A nanobody against YaeQ, substitution by substitution

The starting design is a nanobody of 126 residues, set against a face of the bacterial protein YaeQ made of strands and their connecting loops.

Target: MAQKATIYKAHINVADMDRHVYLDVPHTVACHPSETHRRLMLRLLAWALNADENLTFTKGMSSTDEPDLWTKSLSDEIELWIDLGLPDEKRIRKASNRAKKVIIFAYGNNAATAWWQQNKSKITQSDNISVIYIDDETLSQLESILARTMQIQLTIESEQAWLTSGETSITITPEWWHR

Starting design: QVQLVESGGGLVQAGGSLRLSCAASGRTGSVLLYGWFRQAQGKEREFVATINVEGGKTYYTNSVKGRFTISRDDATNTVYLQMNSLKPEDTAIYYCAALSVTYLGDSNKKRARFYWGQGTQVTVSS

Computed backbone of the complex, before any changes:
Amino acid sequence: MAQKATIYKAHINVADMDRHVYLDVPHTVACHPSETHRRLMLRLLAWALNADENLTFTKGMSSTDEPDLWTKSLSDEIELWIDLGLPDEKRIRKASNRAKKVIIFAYGNNAATAWWQQNKSKITQSDNISVIYIDDETLSQLESILARTMQIQLTIESEQAWLTSGETSITITPEWWHR
Amino acid sequence: QVQLVESGGGLVQAGGSLRLSCAASGRTGSVLLYGWFRQAQGKEREFVATINVEGGKTYYTNSVKGRFTISRDDATNTVYLQMNSLKPEDTAIYYCAALSVTYLGDSNKKRARFYWGQGTQVTVSS
């Protein structure tokens, strides 16, 4: 019998003082058995850091043709493509060709560093791909707040982010490997 | 811990002006920015204008640029929204907001929280 996805609810309030975006959005997200809690929390962080009324989660890991998150225009053009992890060259090229802007949230410590060295020349030759690295300490702190129902505040000011949930506070300084 | 009280709303004809006031009290020393948000019937609350406490920089949503001005009086801790050339589309409940940041414990951990006023109705007749 196949395992069912676990449903999480995350109410995320974003105050992004750098982009002047202020949103308060209840999310219902499914975590498939093959998705780690670490990746689930990274999906929520990626949403909050790029918050937009039209930013949505996709089928994610179960689709080769979709990012993890995207925004689309009213004419169904992909404006923003967000991948989590370490996409191979073929996927990077697909994303860059299909979307106006691509952001890769790289994680995985030494694997991420190796991936970056292998791909950085092709990524930096493109004018529409950015890469942000999220370290293991940050991801471990994010995992510590996971619950079936979460209340999350993310505040962004001067390229530093503070994420709070209850008594927990996480400071996130995004590490841009390429902008 | 931050209390916000709005005033100045009312009924005005299109093309007219109103000035909203927001008196801030309580633990205001931790406030990073003040703002005005609005909510029209049947819509989500939306950003209108913000003013940073440090430096006084202001930001506006596109639909109000050139018509609305946010300002703050440091001495009285009062935030204003001057609304000129009002349109029926500006009809909404206007909320004053404060984004406060406080330290948690003895580290550099921070807690950010919005505080909201009760809102004041602005109605613009055609």
């Amino acid at each position: 019998m196949a395992q069912k996805a676990t449903i999480y609810k995350a109410h995320i309030n974003v105050a992004d003082m750098d982009r002047h975006v202020y949103l308060d959005v209840p999310h219902t997200v499914a975590c498939h058995p093959s998705e780690t809690h670490r990746r689930l929390m990274l999906r929520l962080l990626a949403w909050a850091l790029n918050a937009d009324e039209n930013l949505t989660f996709t089928k994610g890991m179960s689709s080769t043709d979709e990012p993890d998150l995207w925004t689309k225009s009213l004419s169904d053009e992909i404006e923003l493509w967000i991948d989590l992890g370490l996409p191979d060259e073929k996927r990077i090229r697909k994303a860059s060709n299909r979307a106006k802007k691509v952001i890769i949230f790289a994680y995985g410590n030494n694997a991420a560093t190796a991936w970056w060295q292998q791909n950085k020349s092709k990524i930096t030759q493109s004018d529409n791909i950015s890469v942000i690295y999220i370290d293991d300490e940050t991801l471990s702190q994010l995992e510590s707040i996971l619950a079936r129902t979460m209340q999350i505040q993310l505040t962004i000011e001067s390229e530093q982010a503070w994420l709070t949930s209850g008594e927990t506070s996480i400071t996130i300084t995004p590490e841009w490997w390429h902008r | 811990q931050v209390q916000l009280v709005e005033s100045g709303g009312g009924l005005v004809q299109a093309g007219g002006s109103l000035r909203l006031s927001c008196a801030a009290s309580g633990r205001t020393g931790s406030v990073l920015l003040y703002g005005w948000f609005r909510q029209a019937q049947g819509k989500e609350r939306e950003f209108v204008a913000t003013i940073n406490v440090e430096g006084g920089k202001t930001y506006y949503t596109n639909s109000v640029k050139g018509r609305f001005t946010i300002s703050r009086d440091d001495a009285t801790n009062t935030v204003y929204l001057q609304m000129n050339s009002l349109k029926p589309e500006d009809t909404a409940i206007y909320y004053c907001a404060a984004l406060s940041v406080t330290y948690l414990g003895d580290s550099n951990k921070k807690r950010a929280r919005f505080y909201w006023g009760q809102g004041t109705q602005v109605t613009v007749s055609s």

Nothing here is measured: every structure and outcome is a computed prediction. Residues are numbered sequentially along each chain, without an antibody scheme, and all substitutions are in the binder.

Binder framework residues F37 and F47, with T50 of CDR2, gather around target Y22. Binder Y59 lies against target H20, and L32 and L33 of CDR1 cover target M17. In CDR3, K109, K110, R111, A112 and F114 meet target S169, W162, T164, T155 and A15 respectively, and K110 makes a backbone hydrogen bond to S169. This design is the first running best.

1. K109F replaces a CDR3 lysine that rests against target S169. Its predicted effect on binding is a large impairment. The variant finds no reliable pose, perhaps because a rigid ring suits this small polar neighbour less well than a flexible, charged chain.

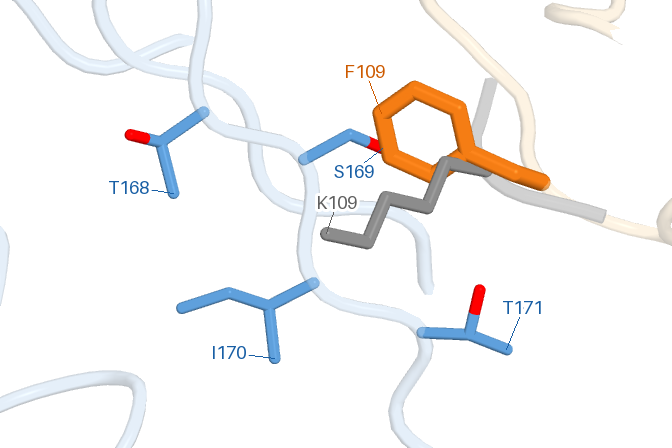
K109F laid onto the earlier pose near target T168, S169, I170 and T171, with the old side chain gray, the new one orange and target residues blue. In every panel, a dashed line is a polar contact in that particular model; a bond that most other predictions lack is treated as absent in the text.

2. L104S shortens a CDR3 leucine that only grazes target E167 and S169. In the model it appears to impair binding, and the pose becomes uncertain. Such light contacts explain little, though the leucine may help support the loop.

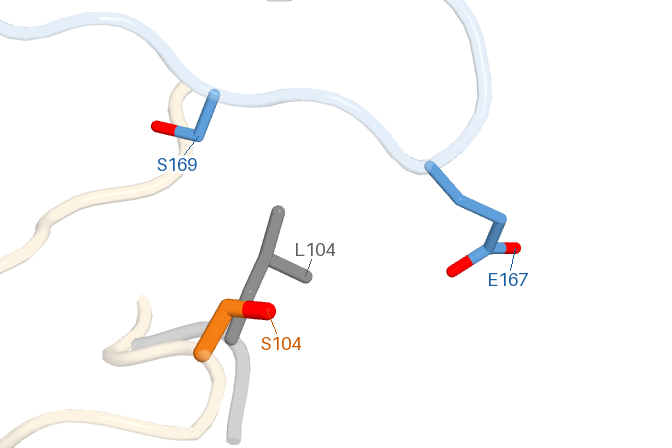
L104S beside target E167 and S169.

3. L99M alters a CDR3 residue in faint contact with target A15, M17 and T155. The predicted affinity comes out far behind the running best. No dependable pose emerges; the longer, unbranched chain may fit poorly at the base of the loop.

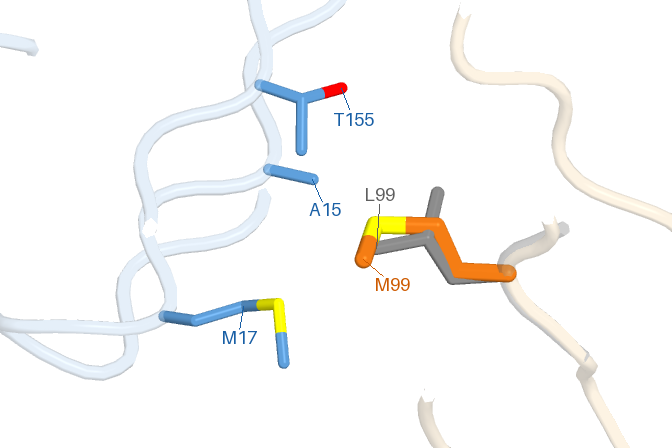
L99M laid onto the earlier pose, with target A15, M17 and T155.

4. L33I and N52A come together. L33 in CDR1 leans on target M17, which N52 in CDR2 just brushes. The computed verdict is a large impairment, with no settled pose. The surface facing M17 may be disturbed, but neither substitution can be blamed alone.

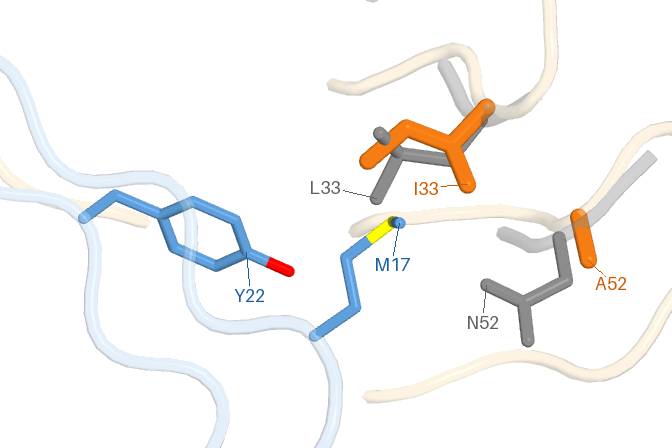
L33I and N52A with target M17 and Y22.

5. T50F puts a ring in place of the CDR2 threonine that touches target Y22. It appears to impair predicted binding severely, and the binder cannot be placed with confidence. With binder F37 and F47 already around that tyrosine, a third ring probably lacks room.

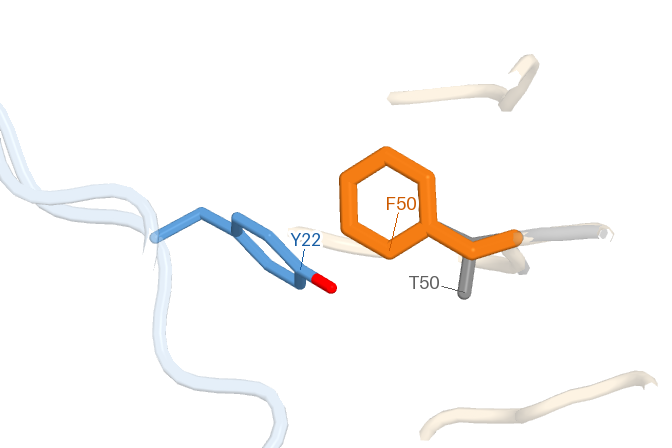
T50F laid onto the earlier pose, with target Y22.

6. S30N changes a CDR1 residue with no lasting target contact, while R111I changes the CDR3 arginine lying against target T164. The predicted affinity comes out ahead, and the pair enters the running best. N30 stays clear of the target and I111 keeps the T164 contact. Isoleucine plausibly suits the threonine's methyl group, but the two effects are not separated.

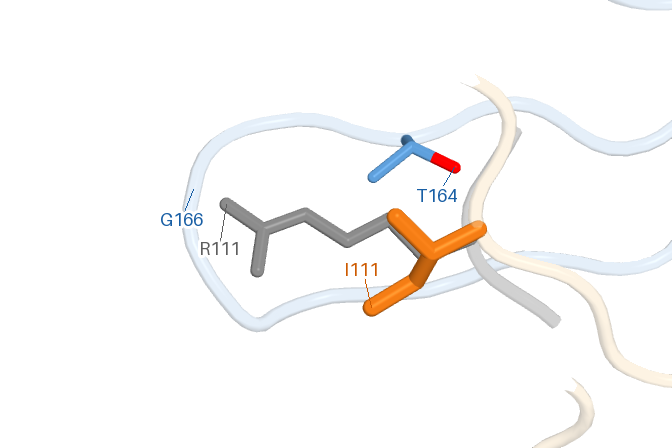
R111I with target T164 and G166.

7. L32F enlarges a CDR1 leucine that covers target M17. The prediction is a large impairment, with no trustworthy pose. Aromatic rings often pair well with methionine, so the difficulty here may be bulk or shape.

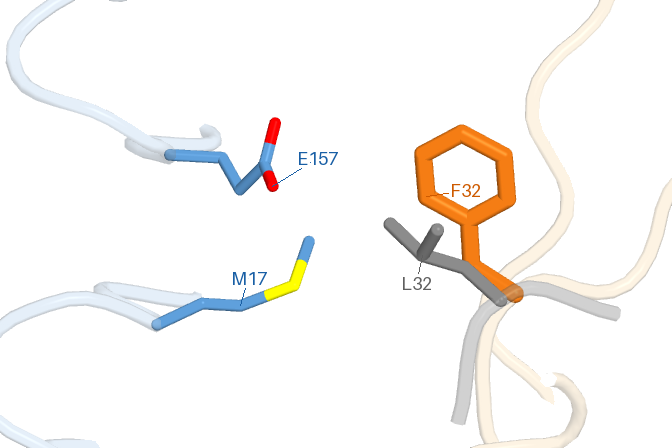
L32F with target M17 and E157.

8. F114M removes a CDR3 ring that now touches target A15 and Y22. It appears to weaken modelled binding greatly, leaving the pose unresolved. In this design, the ring may be needed to span those two residues.

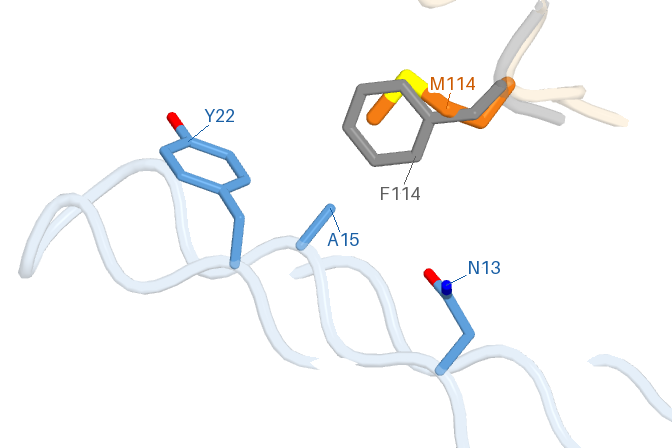
F114M laid onto the earlier pose, with target N13, A15 and Y22.

9. Y59R exchanges the CDR2 tyrosine lying against target H20 for arginine. The predicted affinity falls far behind the running best, and no convincing pose remains. Losing ring-to-ring contact is a likely cause, and a positive charge near target R19 may add to it.

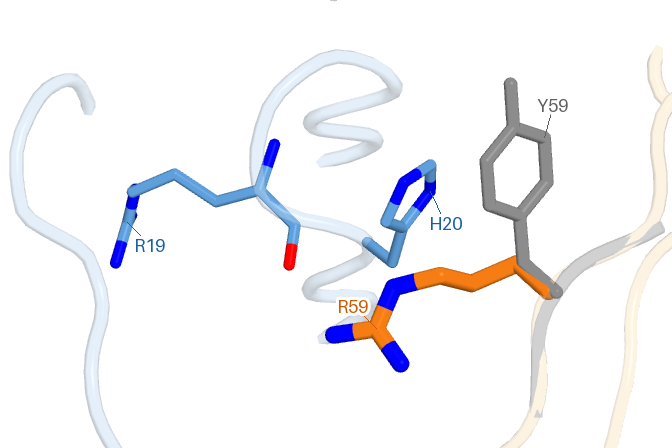
Y59R laid onto the earlier pose, with target R19 and H20.

10. F114N puts a small amide in place of the ring that meets target A15 and Y22. The computed effect is a large impairment, again without a reliable pose. Asparagine presumably cannot supply the nonpolar surface this arrangement uses.

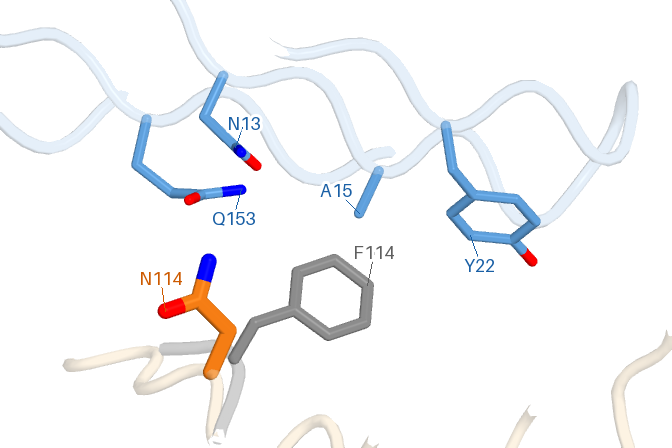
F114N laid onto the earlier pose, with target N13, A15, Y22 and Q153.

11. L99I moves the branch point of the leucine that skims target A15, M17 and T155. It appears to impair predicted binding severely. I99 still skims A15 and T155, but the rest of CDR3 shifts. Binder I111 trades target T164 for S169, binder F114 gains target Q153, and binder N108 loses a backbone hydrogen bond to target T171. Together with L99M, this suggests that leucine's exact shape positions the loop.

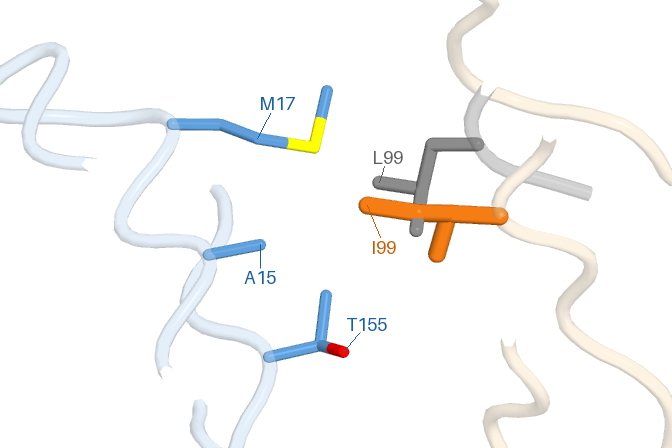
L99I with target A15, M17 and T155.

12. A112F enlarges a CDR3 alanine that by now hardly reaches target Q153 and T155. The predicted affinity comes out ahead, making this the running best. F112 settles against target T155 and W162, and its backbone hydrogen-bonds to target T164. Elsewhere, binder E44 gains target P26 and binder L32 leaves target M17. The ring probably fills space that alanine leaves open beside the tryptophan.

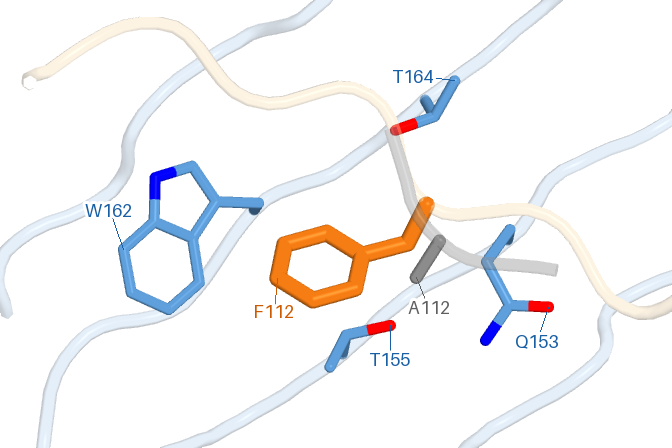
A112F with target Q153, T155, W162 and T164.

13. N52K lengthens a CDR2 residue that currently has no steady target contact. The prediction is an improvement, and the substitution is kept. K52 lies along target M17 and binder W116 gains target D24, while binder L33 and F114 release target M17 and A15 respectively. Lysine's hydrocarbon stem likely suits the methionine, while bringing a positive charge near target E157.

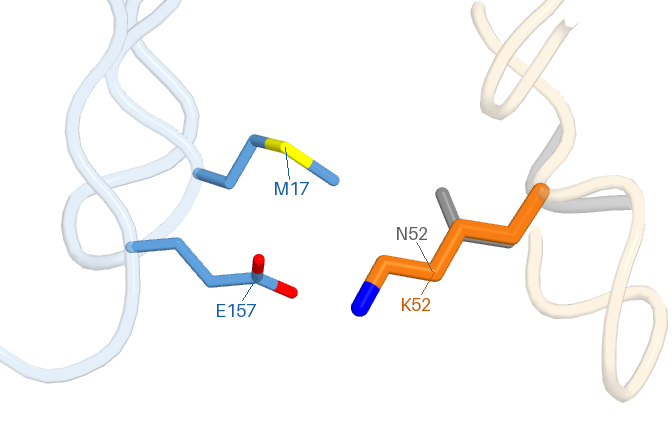
N52K with target M17 and E157.

14. G105P and F114M are combined in CDR3. G105 has no regular target contact, and F114 now touches target N13 and Q153. The pair appears to improve predicted binding and is carried forward. P105 stays off the target, M114 retains only N13, and binder R113 loses a salt bridge to target E167, so the contacts do not explain the gain. Proline may stiffen the loop, and methionine, so costly in variant 8, may be tolerated now that position 114 has different neighbours. Neither can take the credit alone.

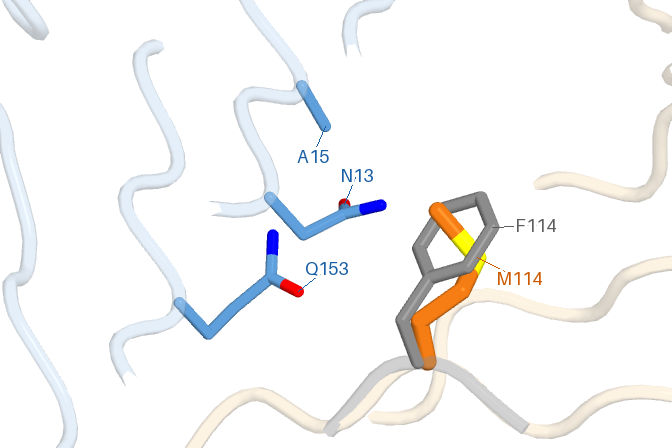
F114M with target N13, A15 and Q153.

15. F112A removes the ring that rests on target T155 and W162, at a position whose backbone bonds to target T164. The predicted affinity comes out behind the running best. A112 keeps the hydrogen bond but loses the other two contacts, which suggests that the ring itself contributes.

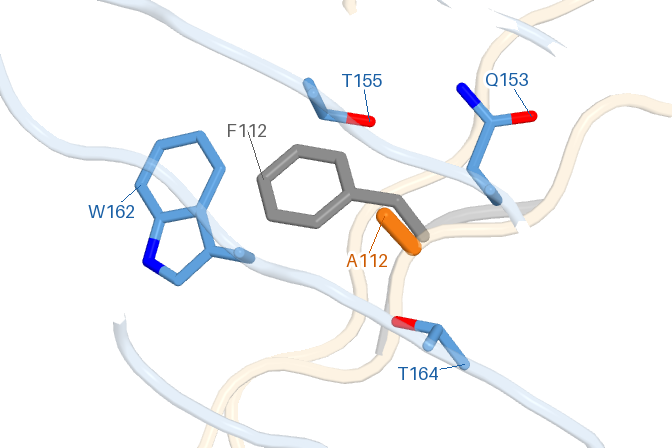
F112A with target Q153, T155, W162 and T164.

16. L33F enlarges the CDR1 leucine, now against target Y22, while F112V shrinks the residue that meets target T155, W162 and T164. The computed result is a large impairment, with no secure pose. Crowding at Y22 and poorer coverage of W162 are both plausible, and this variant cannot distinguish them.

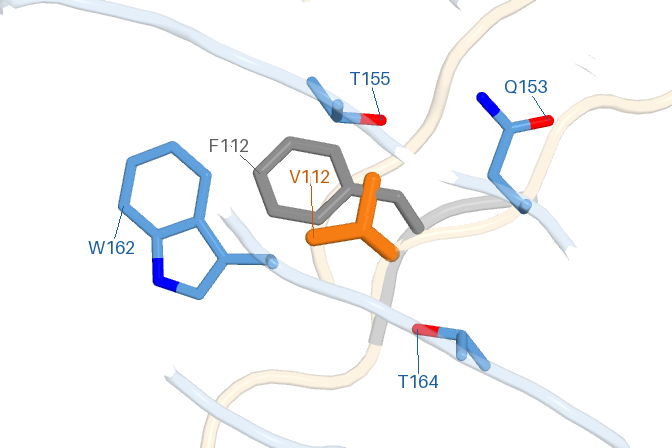
F112V with target Q153, T155, W162 and T164.

17. I111Y replaces the CDR3 isoleucine that touches target T164. It appears to have essentially no effect on predicted binding, and I111 stays. Y111 keeps T164, reaches target E167, T168 and S169, and hydrogen-bonds to the backbone of E167. These additions bring no net gain, perhaps because they displace water from an exposed polar loop.

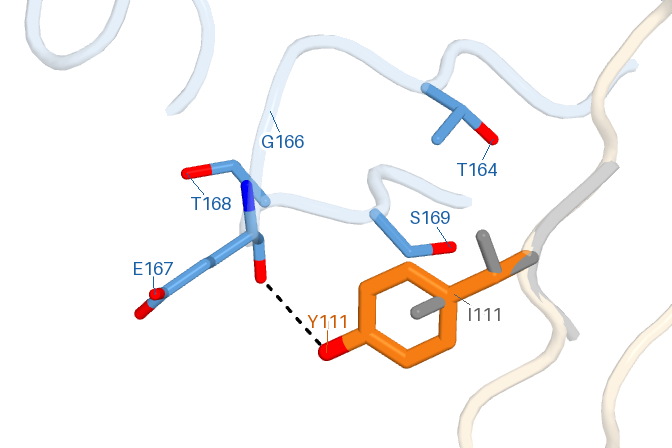
I111Y with target T164, G166, E167, T168 and S169.

The overall best is variant 14, which carries S30N, N52K, G105P, R111I, A112F and F114M. It has a confidently modelled interface and is predicted to bind far better than the starting design.

Final design: QVQLVESGGGLVQAGGSLRLSCAASGRTGNVLLYGWFRQAQGKEREFVATIKVEGGKTYYTNSVKGRFTISRDDATNTVYLQMNSLKPEDTAIYYCAALSVTYLPDSNKKIFRMYWGQGTQVTVSS

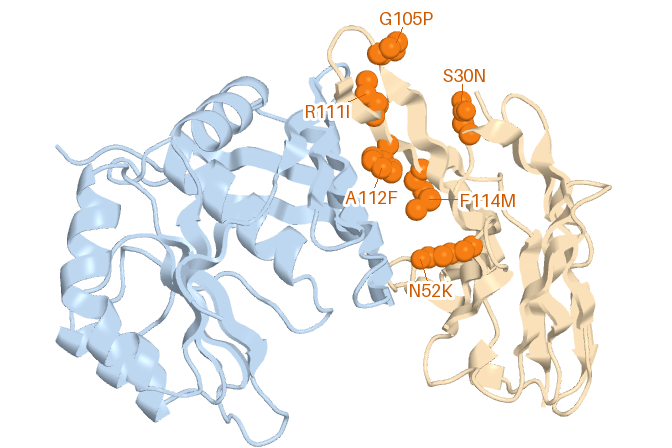
The final complex, with the target pale blue, the binder pale orange and side chains that differ from the start as orange spheres.

The predictions favor a binder that holds two patches of YaeQ. At the first, target Y22 is surrounded by binder L33, F37, F47 and T50, with a small residue preferred to a ring at 50. Beside it, target H20 favors tyrosine at binder position 59, which offers both a ring and a hydrogen bond. Lysine suits binder position 52, forming a salt bridge with target E157 in the final model.

At the second patch, the predictions favor an aromatic ring at binder position 112 against target T155 and W162, and isoleucine or tyrosine at 111 over target T164. Binder K109 and K110 lie against target S169 and W162, and hydrogen bonds involving the backbone join binder positions 110, 112 and 113 to target S169, T164 and G166. Position 114 depends on context: phenylalanine is favored while it faces target A15 and Y22, whereas methionine serves beside target N13 in the design with P105.

The predictions argue against phenylalanine at binder positions 32, 50 and 109, arginine at 59 and a small side chain at 112. They also favor keeping the binder's leucines at 99 and 104, which seem to matter more than their faint contacts with the target suggest.